User: The target is a GAF domain-containing protein from Nocardia beijingensis.

Target sequence: QTWIEATRDITTEFLAGTPSDRVLNHLVEATQRLTGSERTFLAVVPDPDSESDDTTELLVTHSTGTGIAECQRPVKLPSRDATIATALQAHAPQRVDDARRADLGKIFPDAGPALVLPMQTSDSTVGVLVALRTADSAPYDEEILALTAAFTDQAALAMQLADAQQRMRELDILSDRDRIARDLH

Starting binder sequence: SEEIVKIIIKQLIEFVDQLSKFLPKFSEKEVRRLLKALQEQIDIVLDIVEDDDDIELKEQLKVLAAKFKNLKQQKKELDKVLEAEEDDDDDD

Reply: All structures and binding changes described here are computed predictions, not measurements.

User: The first trial puts I4V, I8V, Q11N and F22I into the starting binder. Worth it?

Reply: Probably not; binding is predicted to fall sharply. In the parent, meaning the best design so far, I4 touches target E143 and L147, I8 meets target A146 and A150, Q11 hydrogen-bonds to target T7, and F22 covers target T12, L15 and A16. All four replacements are smaller and may fall short of those partners, but the variant cannot be placed reliably. The parent stays.

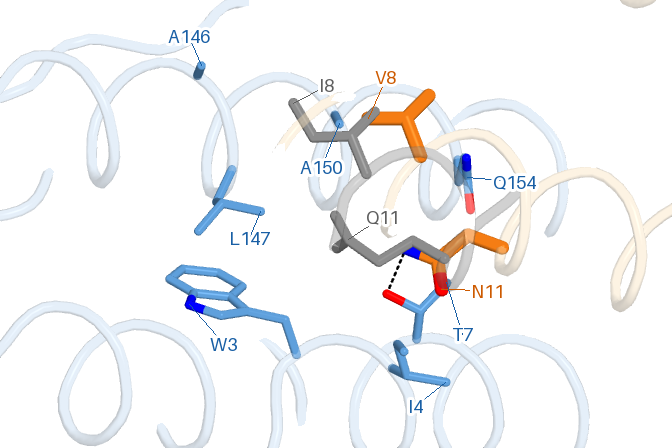
Binder Q11N and I8V near target W3, T7, A146 and A150, with old side chains gray, new ones orange and target residues blue. In every panel, a dashed line is a polar contact in that particular model; the text counts only contacts that most of the models share.

User: Label the Q11A, E14D, F15M, F26E variant as a gain, a loss or neutral.

Reply: A large predicted loss, so it is dropped. The parent's F15 lies against target T11, Q154, L157 and A158, its F26 against L15, L161 and Q165, and its E14 against R8. The variant has no dependable pose. Removing two rings from largely nonpolar surfaces, along with Q11's hydrogen bond, could all contribute.

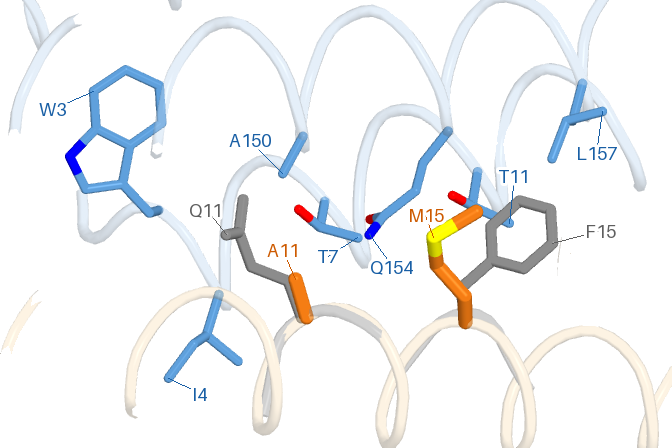
Binder F15M and Q11A laid onto the parent's pose, near target T7, T11, Q154 and L157.

User: Tighter or looser binding after I4V, Q11A, F15K and L34I?

Reply: Much looser, by prediction, and the parent stands. Binder L34 normally rests on target L157 and L161, sharing L157 with F15. Lysine would bring a charge to that greasy patch, but with four replacements and no trustworthy pose, the blame cannot be assigned.

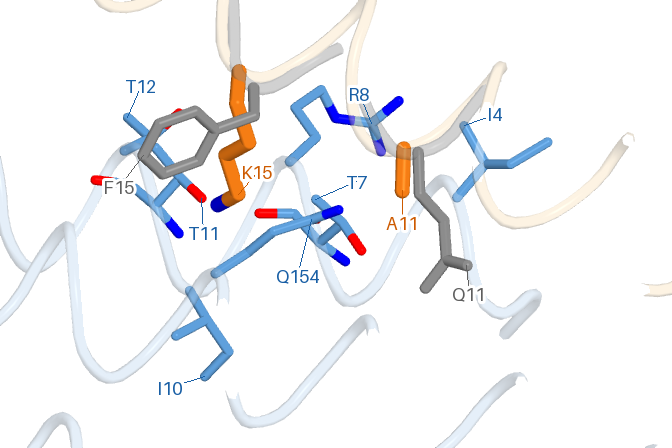
Binder F15K and Q11A laid onto the parent's pose, near target T7, R8, T11 and Q154.

User: Do I4T, F15L, F26L and L38F together hurt binding?

Reply: Yes, the predicted harm is large, and none is kept. The binder shifts. Its L15 retains target L157 and A158 but loses T11 and Q154, while its L26 meets A164 instead of the former three partners. Binder T4 gains a hydrogen bond to target E143 and F38 leans on L157, apparently too little to compensate.

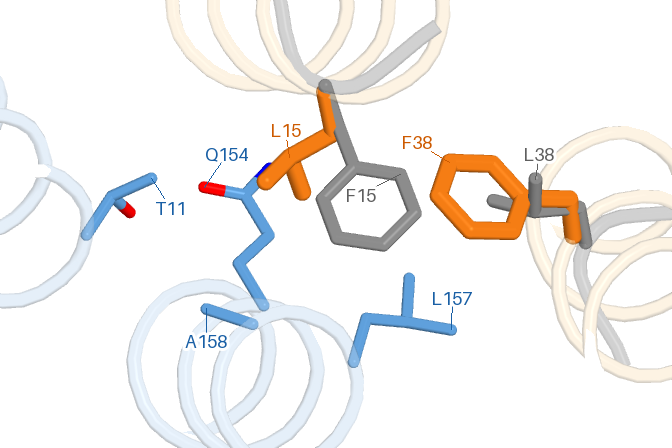
Binder F15L and L38F near target T11, Q154, L157 and A158, with the old binder laid onto the new pose.

User: Is a trial of L12M, F22Q, K25Q and F26L worthwhile?

Reply: Probably not; much weaker binding is expected, so the parent remains. Binder Q22 gives up the ring's contacts with target T12, L15 and A16, and Q25 loses the backbone hydrogen bond with target Q165. Binder L26 touches L161 and A164, while position 12 still only grazes Q154. Uncovering the patch around target L15 is a plausible cost, though nothing isolates it.

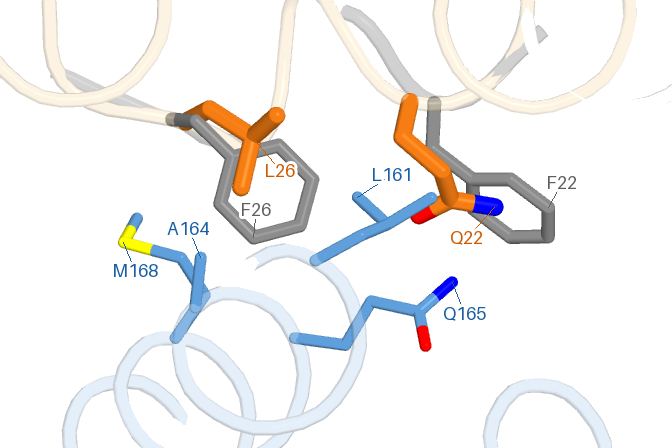
Binder F26L and F22Q near target L161, A164 and Q165, with the old binder laid onto the new pose.

User: Gain, loss or neutral for L12F, K25N, F26L and R33K?

Reply: Neutral in the prediction, so the parent is unchanged. Binder N25 preserves the backbone hydrogen bond with target Q165, K33 preserves the salt bridge to D123, and F12 stays peripheral. Binder L26 loses target L15 but holds L161 and Q165, suggesting that a smaller hydrophobic side chain can serve there.

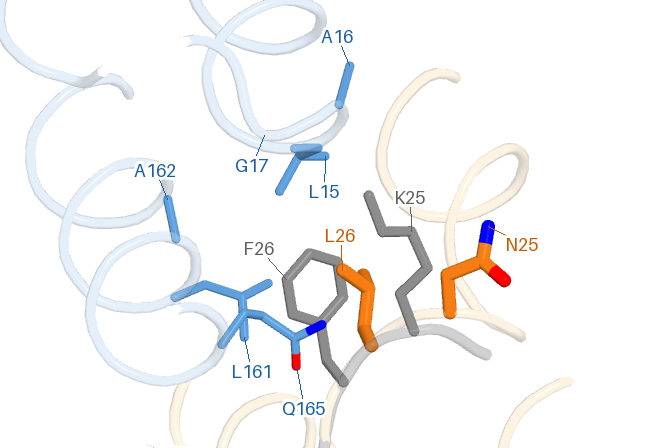
Binder F26L and K25N near target L15, L161 and Q165.

User: Does the pair Q11A and F26L tighten or loosen binding?

Reply: It is predicted to loosen it greatly, and is discarded. No reliable pose emerges. Since F26L was tolerated in the previous trial, albeit in different company, Q11A is the likelier cause. The parent's glutamine touches target W3, I4 and T7 and hydrogen-bonds to T7; alanine has neither that reach nor a polar tip.

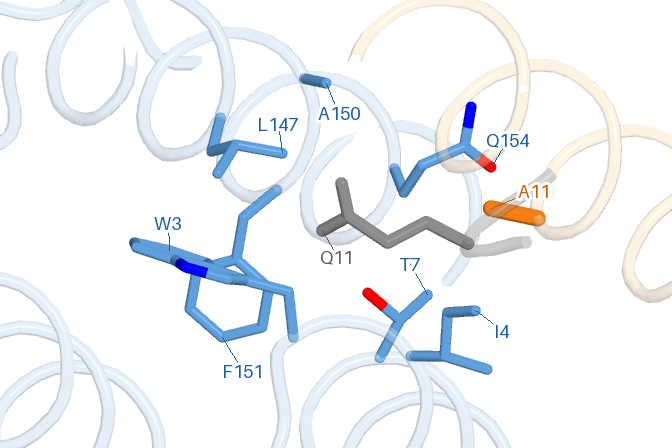
Binder Q11A near target W3, I4 and T7.

User: Is binding hurt by I4E, F15T, L19V and V31F?

Reply: Yes, badly, according to the prediction, and the parent stays. The binder adopts another pose, with T15 away from the ring's old site and hydrogen-bonded to target Q165. Binder V19 meets target M168, while E4 and F31 find no consistent partner. Losing the ring, or placing a glutamate beside acidic target E143, may disfavor the original arrangement.

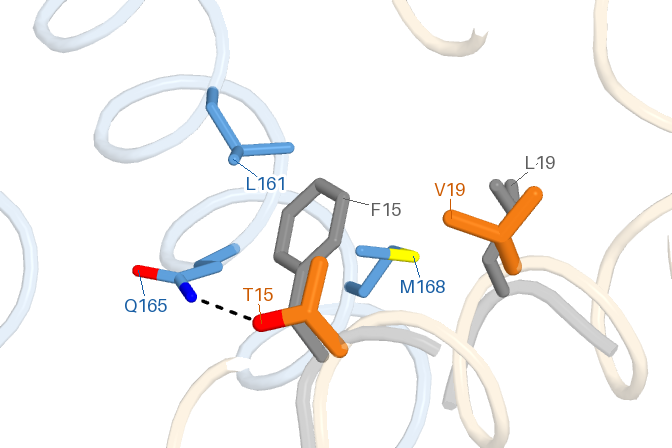
Binder F15T and L19V near target L161, Q165 and M168, with the old binder laid onto the new pose.

User: How about F15W with K25S? Worth making?

Reply: Probably not; a steep drop in binding is predicted, and both are left behind. The model cannot settle on a placement. The parent's K25 hydrogen-bonds through the backbone, which serine could also do, so suspicion falls on tryptophan. It may be too bulky for the space between target T11, Q154, L157 and A158.

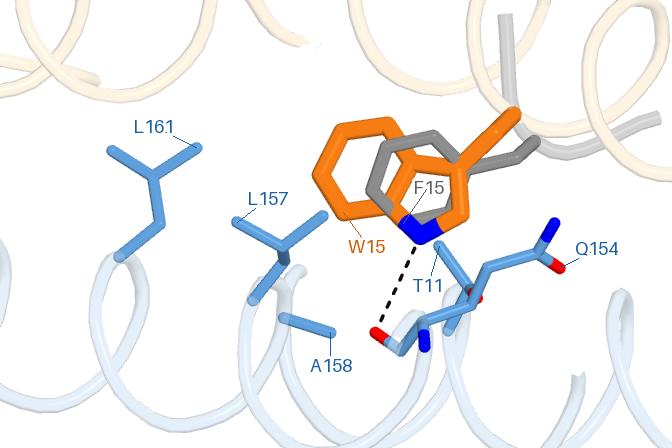
Binder F15W near target T11, Q154, L157 and A158.

User: How would you label E30D with Q41E: gain, loss or neutral?

Reply: A predicted gain, and this variant becomes the parent. Binder D30 touches target A164, as the glutamate did. Position 41, formerly just brushing the target, now puts a negative charge near acidic D153. Binder R33 also loses its salt bridge to target D123, and A37 its contact with L157. The contacts do not explain the improvement, and neither replacement can be credited alone.

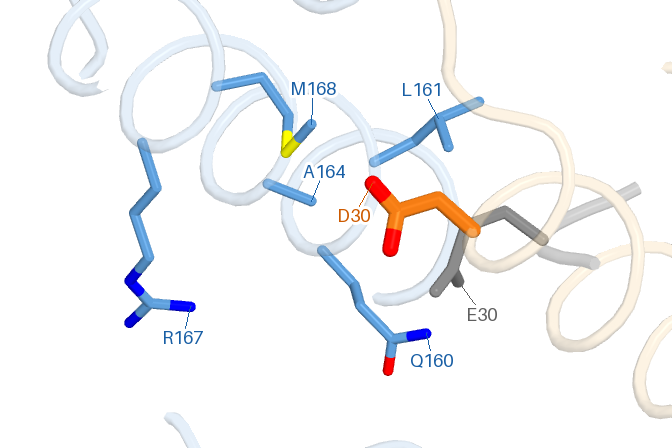
Binder E30D near target L161, A164 and R167.

User: On that parent, is binding tighter or looser with S1E, I4L, I8V and E14D?

Reply: Far looser is the expectation, so the parent holds. No credible pose is available. Binder I8 and E14 both get shorter, possibly weakening their contacts with target A146 and A150, and with target I4 and R8, respectively. Position 4 changes shape beside target L147, and E1 could bring a repelling charge near target E143.

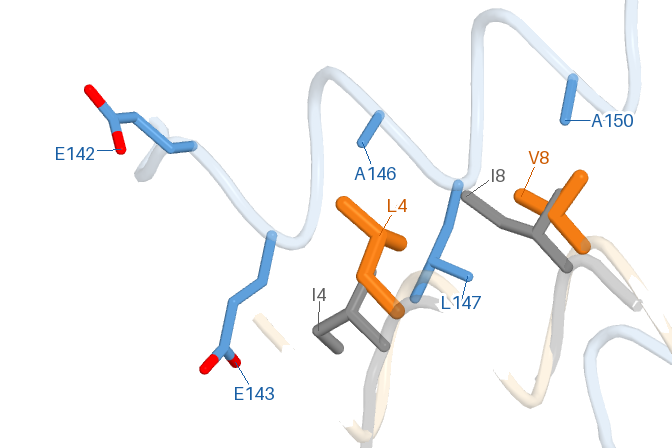
Binder I4L and I8V laid onto the parent's pose, near target E143, A146, L147 and A150.

User: Would I8R, K10H, P24F and K25M hurt the binder?

Reply: Yes, binding is predicted to suffer heavily, and they are set aside. In the parent, K10 touches target I4, P24 touches H185, and K25 sits near the similarly positive R169. Methionine would remove that repulsion, but arginine at binder position 8 seems ill suited to two small, nonpolar target alanines. The variant's placement is too uncertain to confirm either idea.

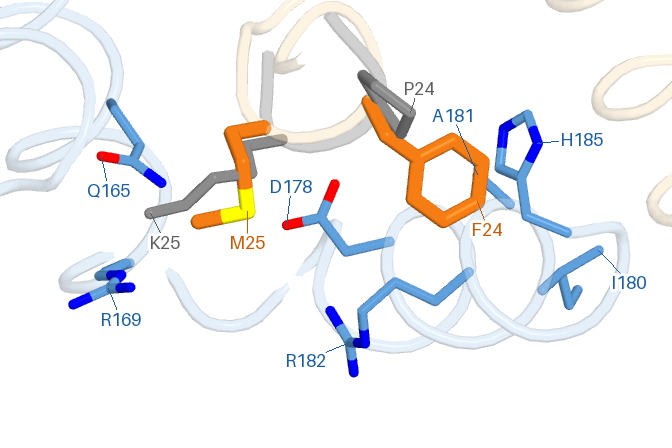
Binder K25M and P24F laid onto the parent's pose, near target Q165, R169 and H185.

User: Are K25R and R33K worth it?

Reply: Not for binding; no real change is expected, and the parent is retained. Binder R25 touches target A16, hydrogen-bonds to its backbone and makes a backbone hydrogen bond with Q165. Binder K33, like the arginine, only skims target D123. Extra contacts evidently need not improve the prediction.

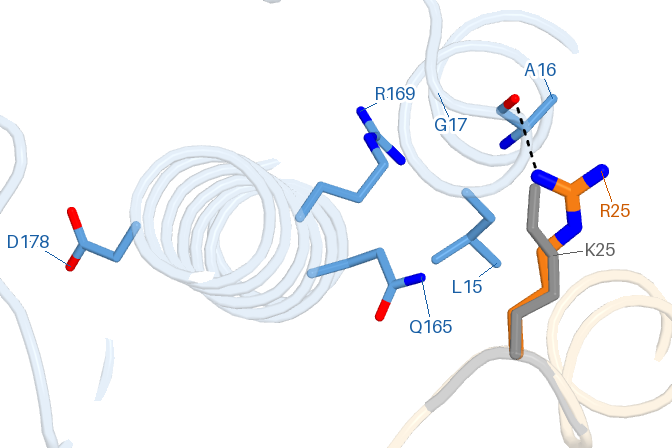
Binder K25R near target A16, Q165 and R169.

User: Classify K10R, E14A, F15Y and F26H as a gain, a loss or neutral.

Reply: A loss, predicted to be large, so none carries forward. The binder docks differently, and positions 10 and 14 let go of target I4 and R8. Binder Y15 keeps target L157 and A158 but trades T11 and Q154 for L15 and L161, while H26 moves toward A164 and M168. Even an added hydroxyl may disturb position 15, though the other replacements cloud that inference.

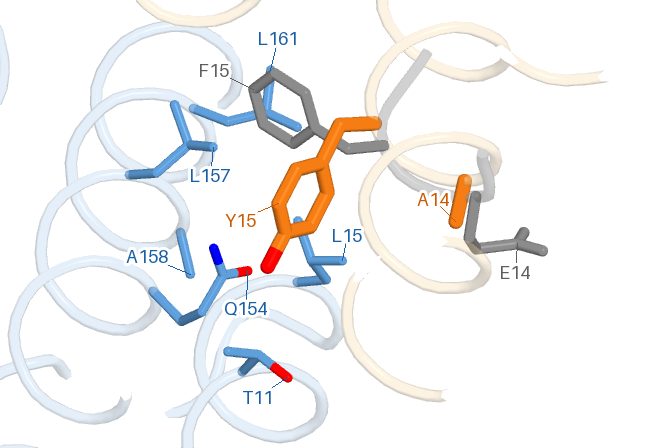
Binder F15Y and E14A near target T11, L15, L157 and L161, with the old binder laid onto the new pose.

User: Tighter or looser with I8Y and V81W?

Reply: Much looser in the model, and the parent stays. Binder Y8 leaves target A146, reaches T7 and Q154, and hydrogen-bonds to the backbone of F151. The pose slides, breaking the contacts of binder I4 with target E143 and binder I7 with L147. The large ring may force that movement, although W81 also loses the valine's contact with target L184.

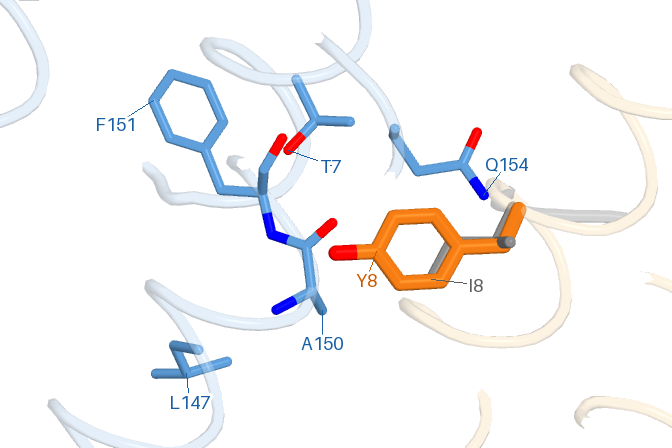
Binder I8Y near target T7, A150, F151 and Q154, with the old binder laid onto the new pose.

User: Does combining I4T, K10Q, R33K and E83D hurt binding?

Reply: No, it is predicted to help, and this becomes the parent. Binder T4 keeps target E143 and L147, Q10 keeps target I4, K33 still grazes D123, and position 83 remains without a regular partner. Threonine may suit a site that is part charged and part greasy, but it also appeared in an earlier losing variant. These nearly unchanged contacts leave the gain unexplained.

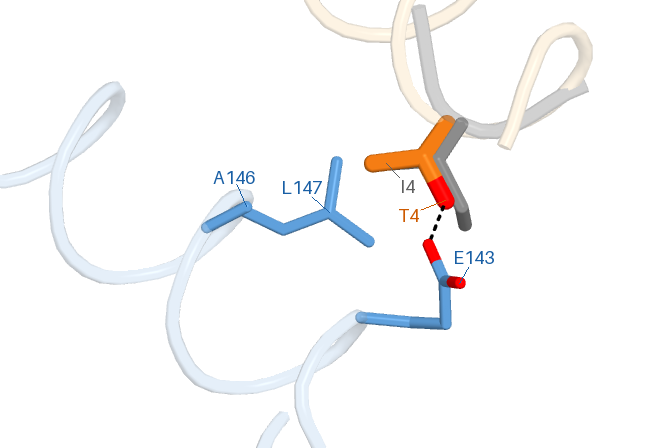
Binder I4T near target E143, A146 and L147.

User: Which design is best overall, and what does this target want?

Reply: The best carries I4T, K10Q, E30D, R33K, Q41E and E83D. It is predicted to bind far better than the start, with a confidently modelled interface.

Final sequence: SEETVKIIIQQLIEFVDQLSKFLPKFSEKDVRKLLKALQEEIDIVLDIVEDDDDIELKEQLKVLAAKFKNLKQQKKELDKVLDAEEDDDDDD

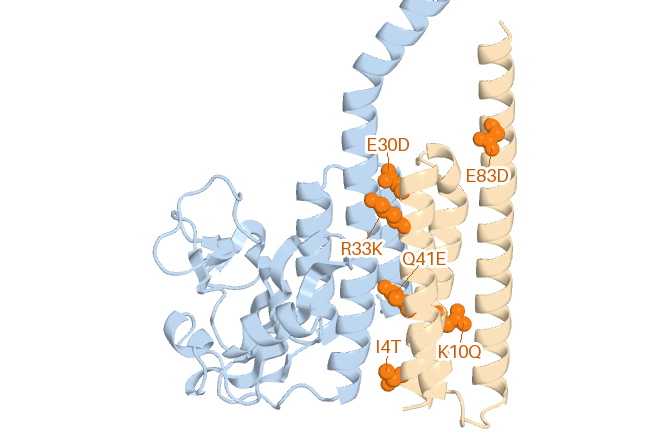
The whole final complex, with the target pale blue, the binder pale orange and side chains that differ from the start as orange spheres.

The predictions favor preserving the binder's hydrophobic face: I7 and I8 against target L147 and nearby alanines, F15 against L157 and A158, F22 over L15 and A16, and F26 and L34 against L161. They also favor keeping two binder glutamines, Q11 hydrogen-bonded to target T7 and Q18 to T12, with E14 beside target R8. Support for I7, Q18 and L34 comes mainly from their contacts.

There appears to be more freedom at binder positions 4 and 10, which accept threonine and glutamine, at 25 and 33, which accept other polar side chains, and at 26, where leucine can be tolerated. Acidic D30 and E41 are favored as a pair, for unclear reasons.

The predictions argue against shortening Q11 or F22, and against replacing I8 or F15 with anything smaller, bulkier or charged. Every such variant is predicted to bind much more weakly, though each also carries other replacements.